Biochemist: The target is a histidine kinase from Oceanospirillaceae, possibly just one domain of it: MNTVCRYTIVCPLMLLPFTVQADADWSLSLVSDYRYNGVSQSEGRAALQAGAGYGFDNGIYTGVWGSNARYNDDSVMEADVYAGYAFPLTSSVAADIGYGRYHYLFSDRVGDFNYDEYYAGLQFAGSTSLYYYYTDDYLGMDIAQNIYKLSHTQPLGDYVLRVAVAQTEVDQPGLYGDEEEYQYGDISLSRNFSGTALTVGIMATSLDEEDRDYADDVVYIGISQALPAFR

The starting design is an 86-residue minibinder: LPENPKGLFKQEFPDGSKMYMWEEGDKEKALVVVKDKEILILLDKKVKNPMEFAIFYAKAKQILDELKEKGLDAGLEIKYKSLNDL

Structure prediction before any mutation:
């Protein structure tokens, strides 16, 4: 009866398209460098990442995601929860609104950095998306952050090309050098081998190299396994 | 101003400003300056990622909370300034 498109739910962390499914799904990934909009969250080190999500038939979804991270030589764990609502606007355009909360664990100083984030997006023909992310409490600092992200996924035979660009704006001078904004770009190529995906990509930011720590241009690799839901 | 139980080093200057240096072994140092209606965080290097900034901001917020607890502040705000901006 209702053949309205299903939406991809992968992760609320701004790097991935969302797919909404009626069932739970799981992912496990190993990446050479965990980057959040071009800025390393692992001080350039490898990260093990896991996520799980559940989508309801009405378009409501929820999930969790986690990764090891490293800040100022402290090893920490990031654990995120999210929930949202994805719904069609037309036969080829879907809307998505949601909420997530970032948690930082296993260091005495990072537990104060937990914060909420809200997002809204449009997904076009299931391949191109435009997202807006907002928090008024970035890393627990009462600092507003706005992120605008455009992404595109293009199948190329057995490969998938992904391109993303984003602009990040904060209302605090000094957080990103002398400017209150920066741009980020990401291009990656992935290939699936029997449910295991291998990814190689590049990231770059508009941040000055002499003013950046772990925001340098990077070539990265990743391996991931998506697991179907248990029914 | 309140003593810092976490190893802040306090110094007062002739213009009335007060400076706290946060030191945790040899790893992290920040200067937290309290003057007028501002708490100004001064770093001895440029901050290059948001988590490093947040660590120093949390220390300044600790100082602000202690001042508020003692009734010494209405309207103090936390500000950041790089030493390169001086």

How does it sit?

Structural biologist: The predictions cannot place it on the target with confidence. All structures and binding effects here are computed, and only experiments could confirm them.

Biochemist: What do Glu28→Lys and Tyr80→Phe do in the binder's strands?

Structural biologist: They are predicted to be tolerated, with little change. Reversing a charge and removing a hydroxyl leave the placement uncertain, so the start remains our reference, the best design so far.

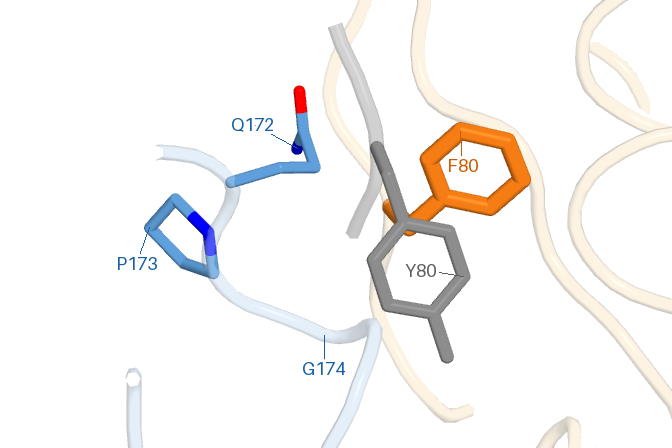
Tyr80→Phe with target Gln172, Pro173 and Gly174; close-ups show old side chains in gray, new ones in orange and target residues in blue. Dashes in these pictures mark polar contacts in a single prediction; only those that persist from model to model count as bonds in the text.

Biochemist: And Glu24→Gln in the second strand, with Asn49→Lys in a loop?

Structural biologist: Computed binding goes down. Both edits make the binder more positive, but neither design has a dependable pose to explain the drop.

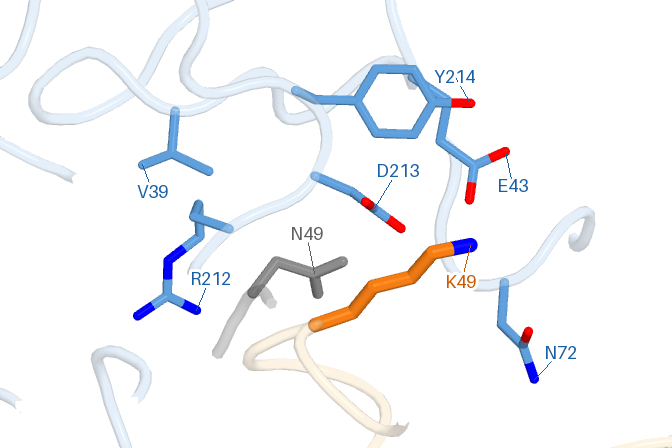
Asn49→Lys with target Glu43, Asn72 and Asp213.

Biochemist: What about Lys59→Arg and Lys61→Arg in the helix?

Structural biologist: Predicted affinity is about the same. Both keep their positive charge, the binder still finds no clear site, and the reference stays.

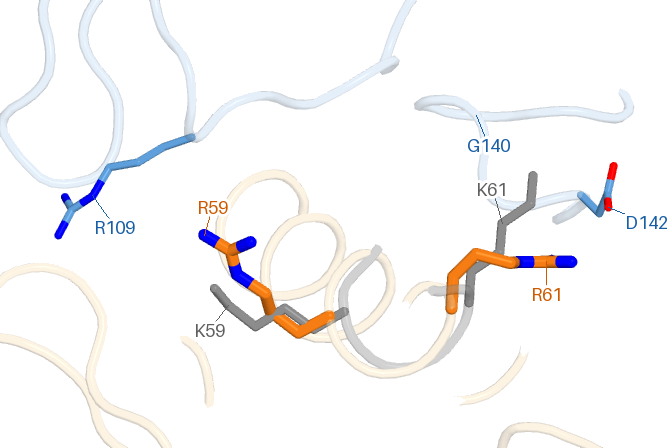
Lys59→Arg and Lys61→Arg with target Arg109, Gly140 and Asp142.

Biochemist: Suppose we pair Lys48→Arg in the loop with Ala54→Leu in the helix.

Structural biologist: That mutant is expected to be a weaker binder. One edit preserves charge and the other adds bulk, but there are no trustworthy contacts to interpret.

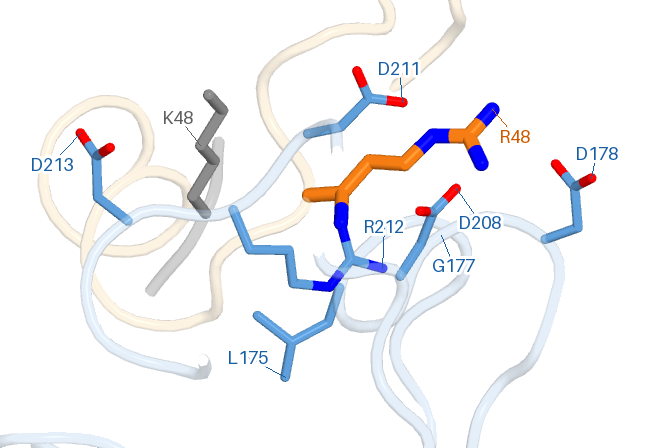
Lys48→Arg with target Asp211, Arg212 and Asp213.

Biochemist: How do Glu28→His and Asn49→Gln fare?

Structural biologist: They are predicted to be advantageous, and this mutant becomes the reference. A credible pose now appears. Binder Gln49 hydrogen-bonds to the backbone of target Ser40 and lies against target Tyr71 and Tyr214, while His28, in the binder's third strand, makes no lasting contact. Glutamine's extra methylene may help its amide reach that backbone, though the edits came together.

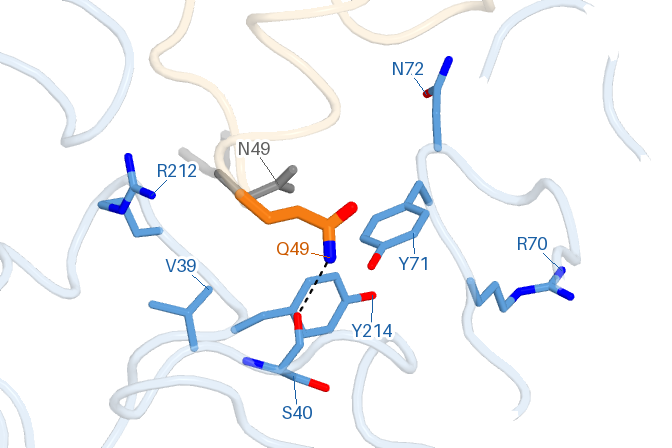
Asn49→Gln with target Ser40, Tyr71 and Tyr214.

Biochemist: From there, what about Tyr20→Phe, Gln49→Asn, Ile55→Leu and Lys81→Ser?

Structural biologist: Predicted affinity is lower, and the pose becomes uncertain again. Binder Tyr20 and Lys81 had no steady contacts, but its helix residue Ile55 rested on target Phe113. Shortening Gln49 could cost the bond to target Ser40, and leucine's different branching could fit the ring less well.

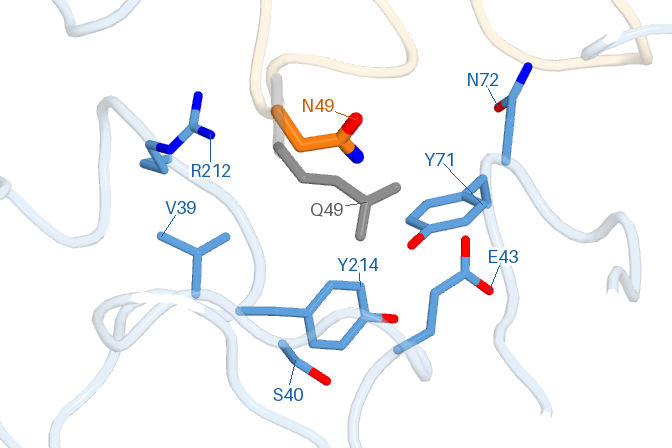
Gln49→Asn with target Ser40, Tyr71 and Tyr214.

Biochemist: And Gln49→Met with Tyr57→Asn?

Structural biologist: Computed binding falls sharply, leaving no reliable pose. Methionine cannot replace glutamine's hydrogen bonding, and asparagine lacks the ring that the binder's helix laid against target Met141. Either loss could matter.

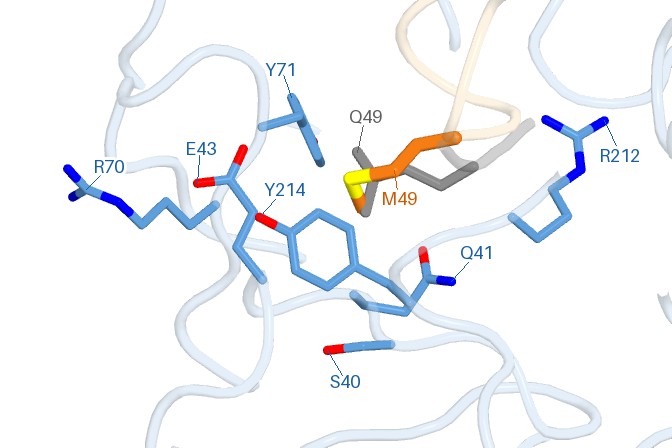
Gln49→Met with target Ser40, Tyr71 and Tyr214.

Biochemist: What happens with Ala54→Leu and Asp85→Tyr?

Structural biologist: The pair is predicted to be very damaging, and the binder loses its clear placement. Its loop residue Asp85 was near target Asp178, so removing that like charge looks sensible. But binder Ala54 nestled among target Phe113, Leu139 and Met141, where leucine may be too large.

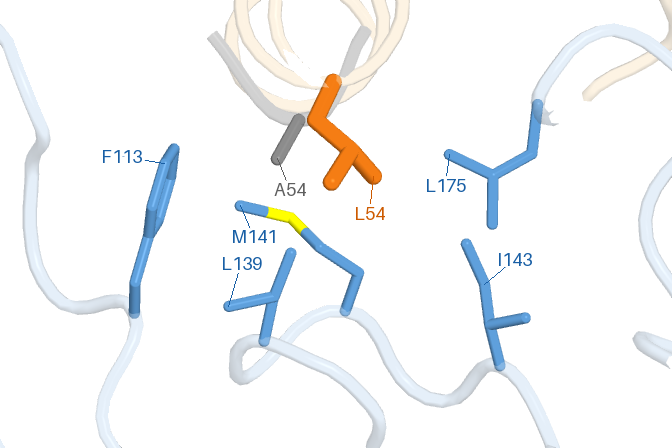
Ala54→Leu with target Phe113, Leu139 and Met141.

Biochemist: Take Glu24→Arg, Val47→Ile, Phe53→Gln and Tyr57→Trp.

Structural biologist: This is expected to be a much weaker binder, with no settled pose. Binder Glu24 formed a salt bridge with target Arg109, which another arginine would repel. Binder Phe53 covered target Met141, Gln172, Gly174 and Leu175, a surface that polar glutamine probably suits less. Tryptophan enlarges the ring beside target Met141, while the binder's Val47 only grazed the target. The blame cannot be divided.

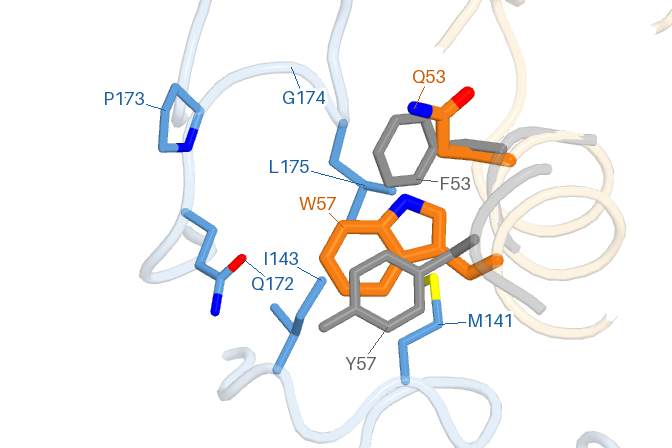
Phe53→Gln and Tyr57→Trp with target Met141, Gln172 and Leu175.

Biochemist: What about Ala54→Leu together with Ala58→Trp?

Structural biologist: Predicted affinity is far lower, and the placement is doubtful. Both binder alanines, one helical turn apart, touched target Phe113. Their small methyl groups probably let the helix approach closely, whereas larger side chains would hold it away.

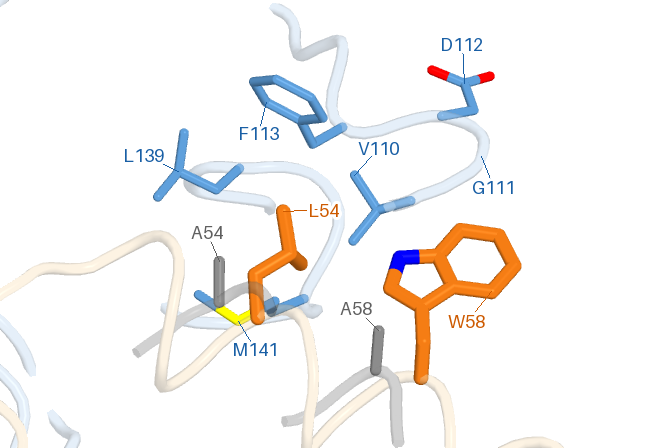
Ala54→Leu and Ala58→Trp with target Phe113, Leu139 and Met141.

Biochemist: And Glu52→Arg with Ile55→Leu, also in the helix?

Structural biologist: They are predicted to be harmful, and no dependable pose remains. Binder Glu52 sat near target Glu43, so arginine might have turned repulsion into attraction. Any such gain is hidden. Ile55→Leu again accompanies a decline, hinting that target Phe113 prefers isoleucine's shape.

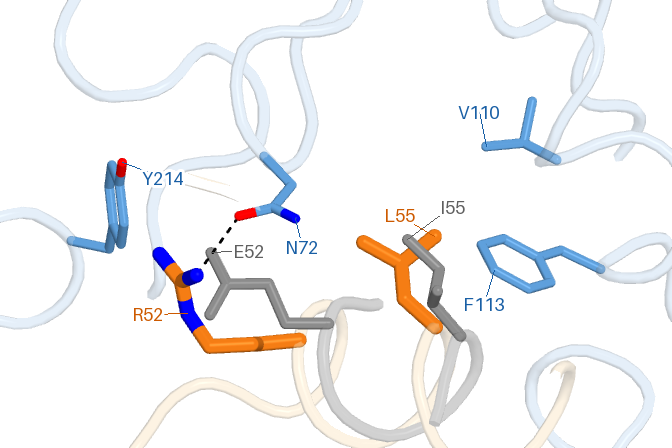
Glu52→Arg and Ile55→Leu with target Asn72 and Phe113.

Biochemist: How about Val47→Tyr, Gln49→Glu, Met51→Ile and Ile55→Gln?

Structural biologist: Computed binding drops steeply, and the pose is again unresolved. Met51, in the binder's helix, reached target Tyr71, Tyr104, Val110, Phe113 and Leu139, a hydrophobic cluster that shorter, branched isoleucine may fill poorly. The other edits add bulk at a marginal contact, replace the binder's Gln49 amide with a charge, and put a polar group where it met target Phe113.

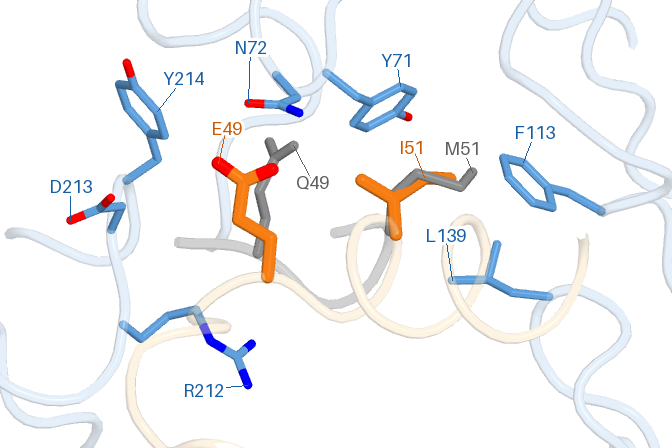
Gln49→Glu and Met51→Ile with target Tyr71, Phe113 and Tyr214.

Biochemist: What do the loop edits Leu1→Met and Lys35→Gly do?

Structural biologist: Predicted affinity is much higher, making this the reference. Neither position holds a steady target contact before or after, yet the pose shifts. The backbone of binder Gly7 now hydrogen-bonds to target Asp178, and binder Phe9 meets target Ile143 and Gln172. Binder Lys48, Gln49 and Phe53 lose their packing against target Tyr214, Tyr71 and Gln172, respectively. Glycine might let its loop relax, but the contacts don't reveal the cause.

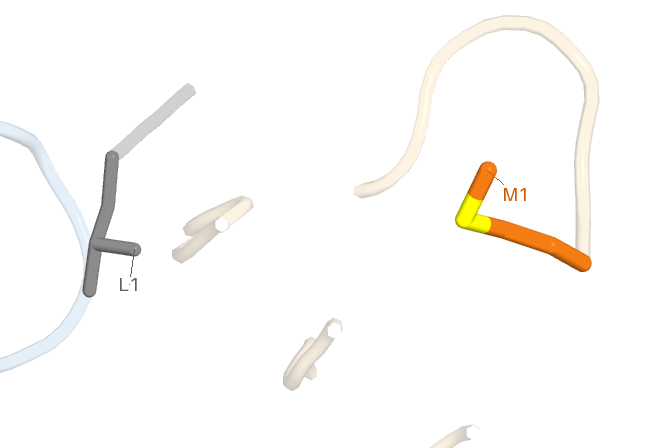
Leu1→Met, with the old binder laid onto the new pose and no target residue close enough to draw.

Biochemist: And Leu42→Thr, Val47→Pro, Leu67→Phe and Leu76→Lys?

Structural biologist: Computed binding goes up, and all four carry into the reference. Binder Pro47 just brushes target Arg212, as valine did, and the others make no steady contact. Binder Lys48 loses a hydrogen bond to the backbone of target Glu210, and binder Glu52 comes near target Glu43 again, so contacts don't explain the gain. Proline may stiffen the loop leading into the helix.

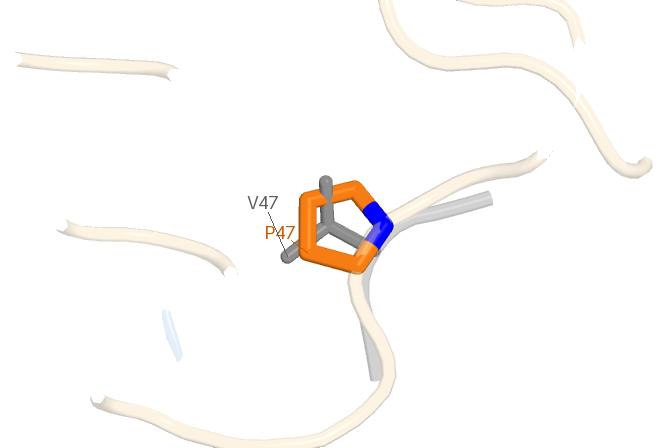
Val47→Pro, with no target residue close enough to draw.

Biochemist: What about Gly7→Leu with Ala54→Phe?

Structural biologist: These edits are predicted to be highly damaging. Binder Leu7 rests against target Asp178 without glycine's backbone hydrogen bond. Binder Phe54 still touches target Phe113, Leu139 and Met141, but bonds elsewhere vanish: binder Gln11 to target Met141, Lys46 to target Asp211, and Lys48 to target Asp213. The added bulk may lever the surfaces apart.

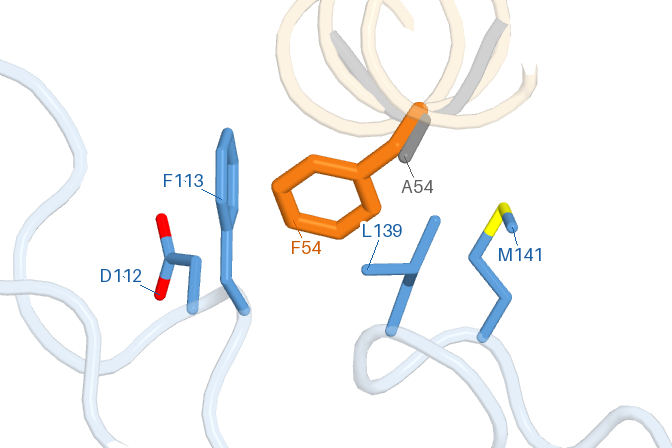
Ala54→Phe with target Phe113, Leu139 and Met141.

Biochemist: And Phe9→Ser with Lys48→Glu?

Structural biologist: The mutant is expected to be a weaker binder. Serine in the binder's first strand still touches target Gln172 but no longer reaches Ile143. Binder Lys48 lay along target Arg212 and Asp213, bonding backbone to backbone with the latter. Glutamate keeps only the packing on Asp213 and puts a like charge beside it. Both changes plausibly contribute.

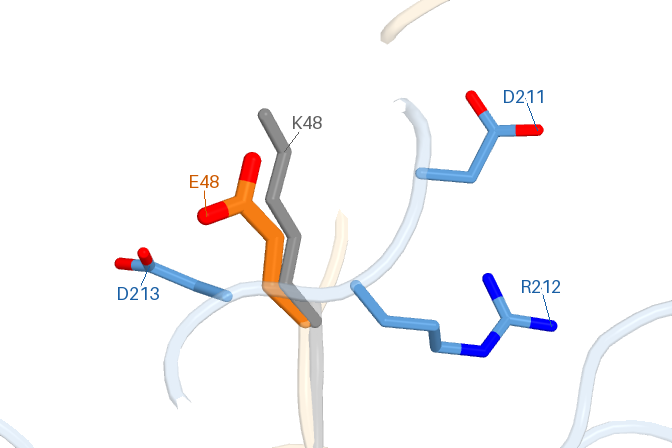
Lys48→Glu with target Asp211, Arg212 and Asp213.

Biochemist: Which design comes out best overall?

Structural biologist: The one carrying Leu1→Met, Glu28→His, Lys35→Gly, Leu42→Thr, Val47→Pro, Asn49→Gln, Leu67→Phe and Leu76→Lys. Its modelled interface is confident, and its predicted affinity is far higher than the start's: MPENPKGLFKQEFPDGSKMYMWEEGDKHKALVVVGDKEILITLDKKPKQPMEFAIFYAKAKQILDEFKEKGLDAGKEIKYKSLNDL

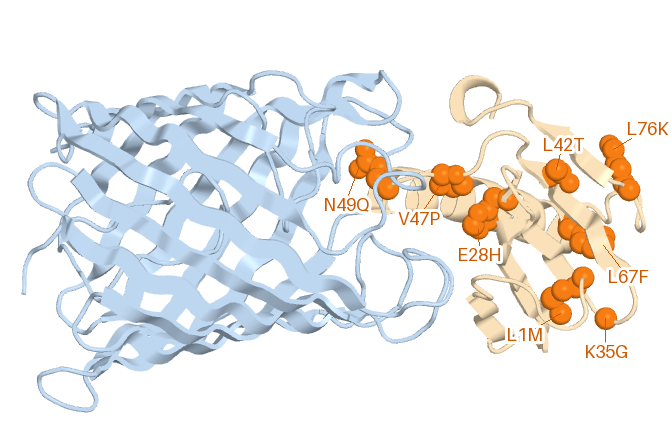
The final complex, with the target pale blue, the binder pale orange and side chains that differ from the start as orange spheres.

Biochemist: So what does this target want from a binder?

Structural biologist: The predictions favor a closely fitting hydrophobic helix face. That means flexible Met51 against target Tyr71, Tyr104, Phe113 and Leu139; small Ala54 and Ala58 and branched Ile55 against target Phe113; aromatic Phe53 and Tyr57 over target Met141; and Pro50 against target Tyr138 and Leu175.

Around that face, they favor Gly7 bonding to target Asp178, a hydrophobic ring at position 9 by target Ile143, and positive Lys46 and Lys48 by target Asp211 and Asp213. Binder Lys10, Gln11 and Asn84 add hydrogen bonds to target Gln172, Met141 and Asn72, respectively. Gln49 accompanied the first credible pose, though it is not among the final contacts.

They disfavor bulk at binder positions 7, 54 and 58, polar replacements on the helix face, and negative charge at 48. Every mutant combined edits, so these preferences remain inferences.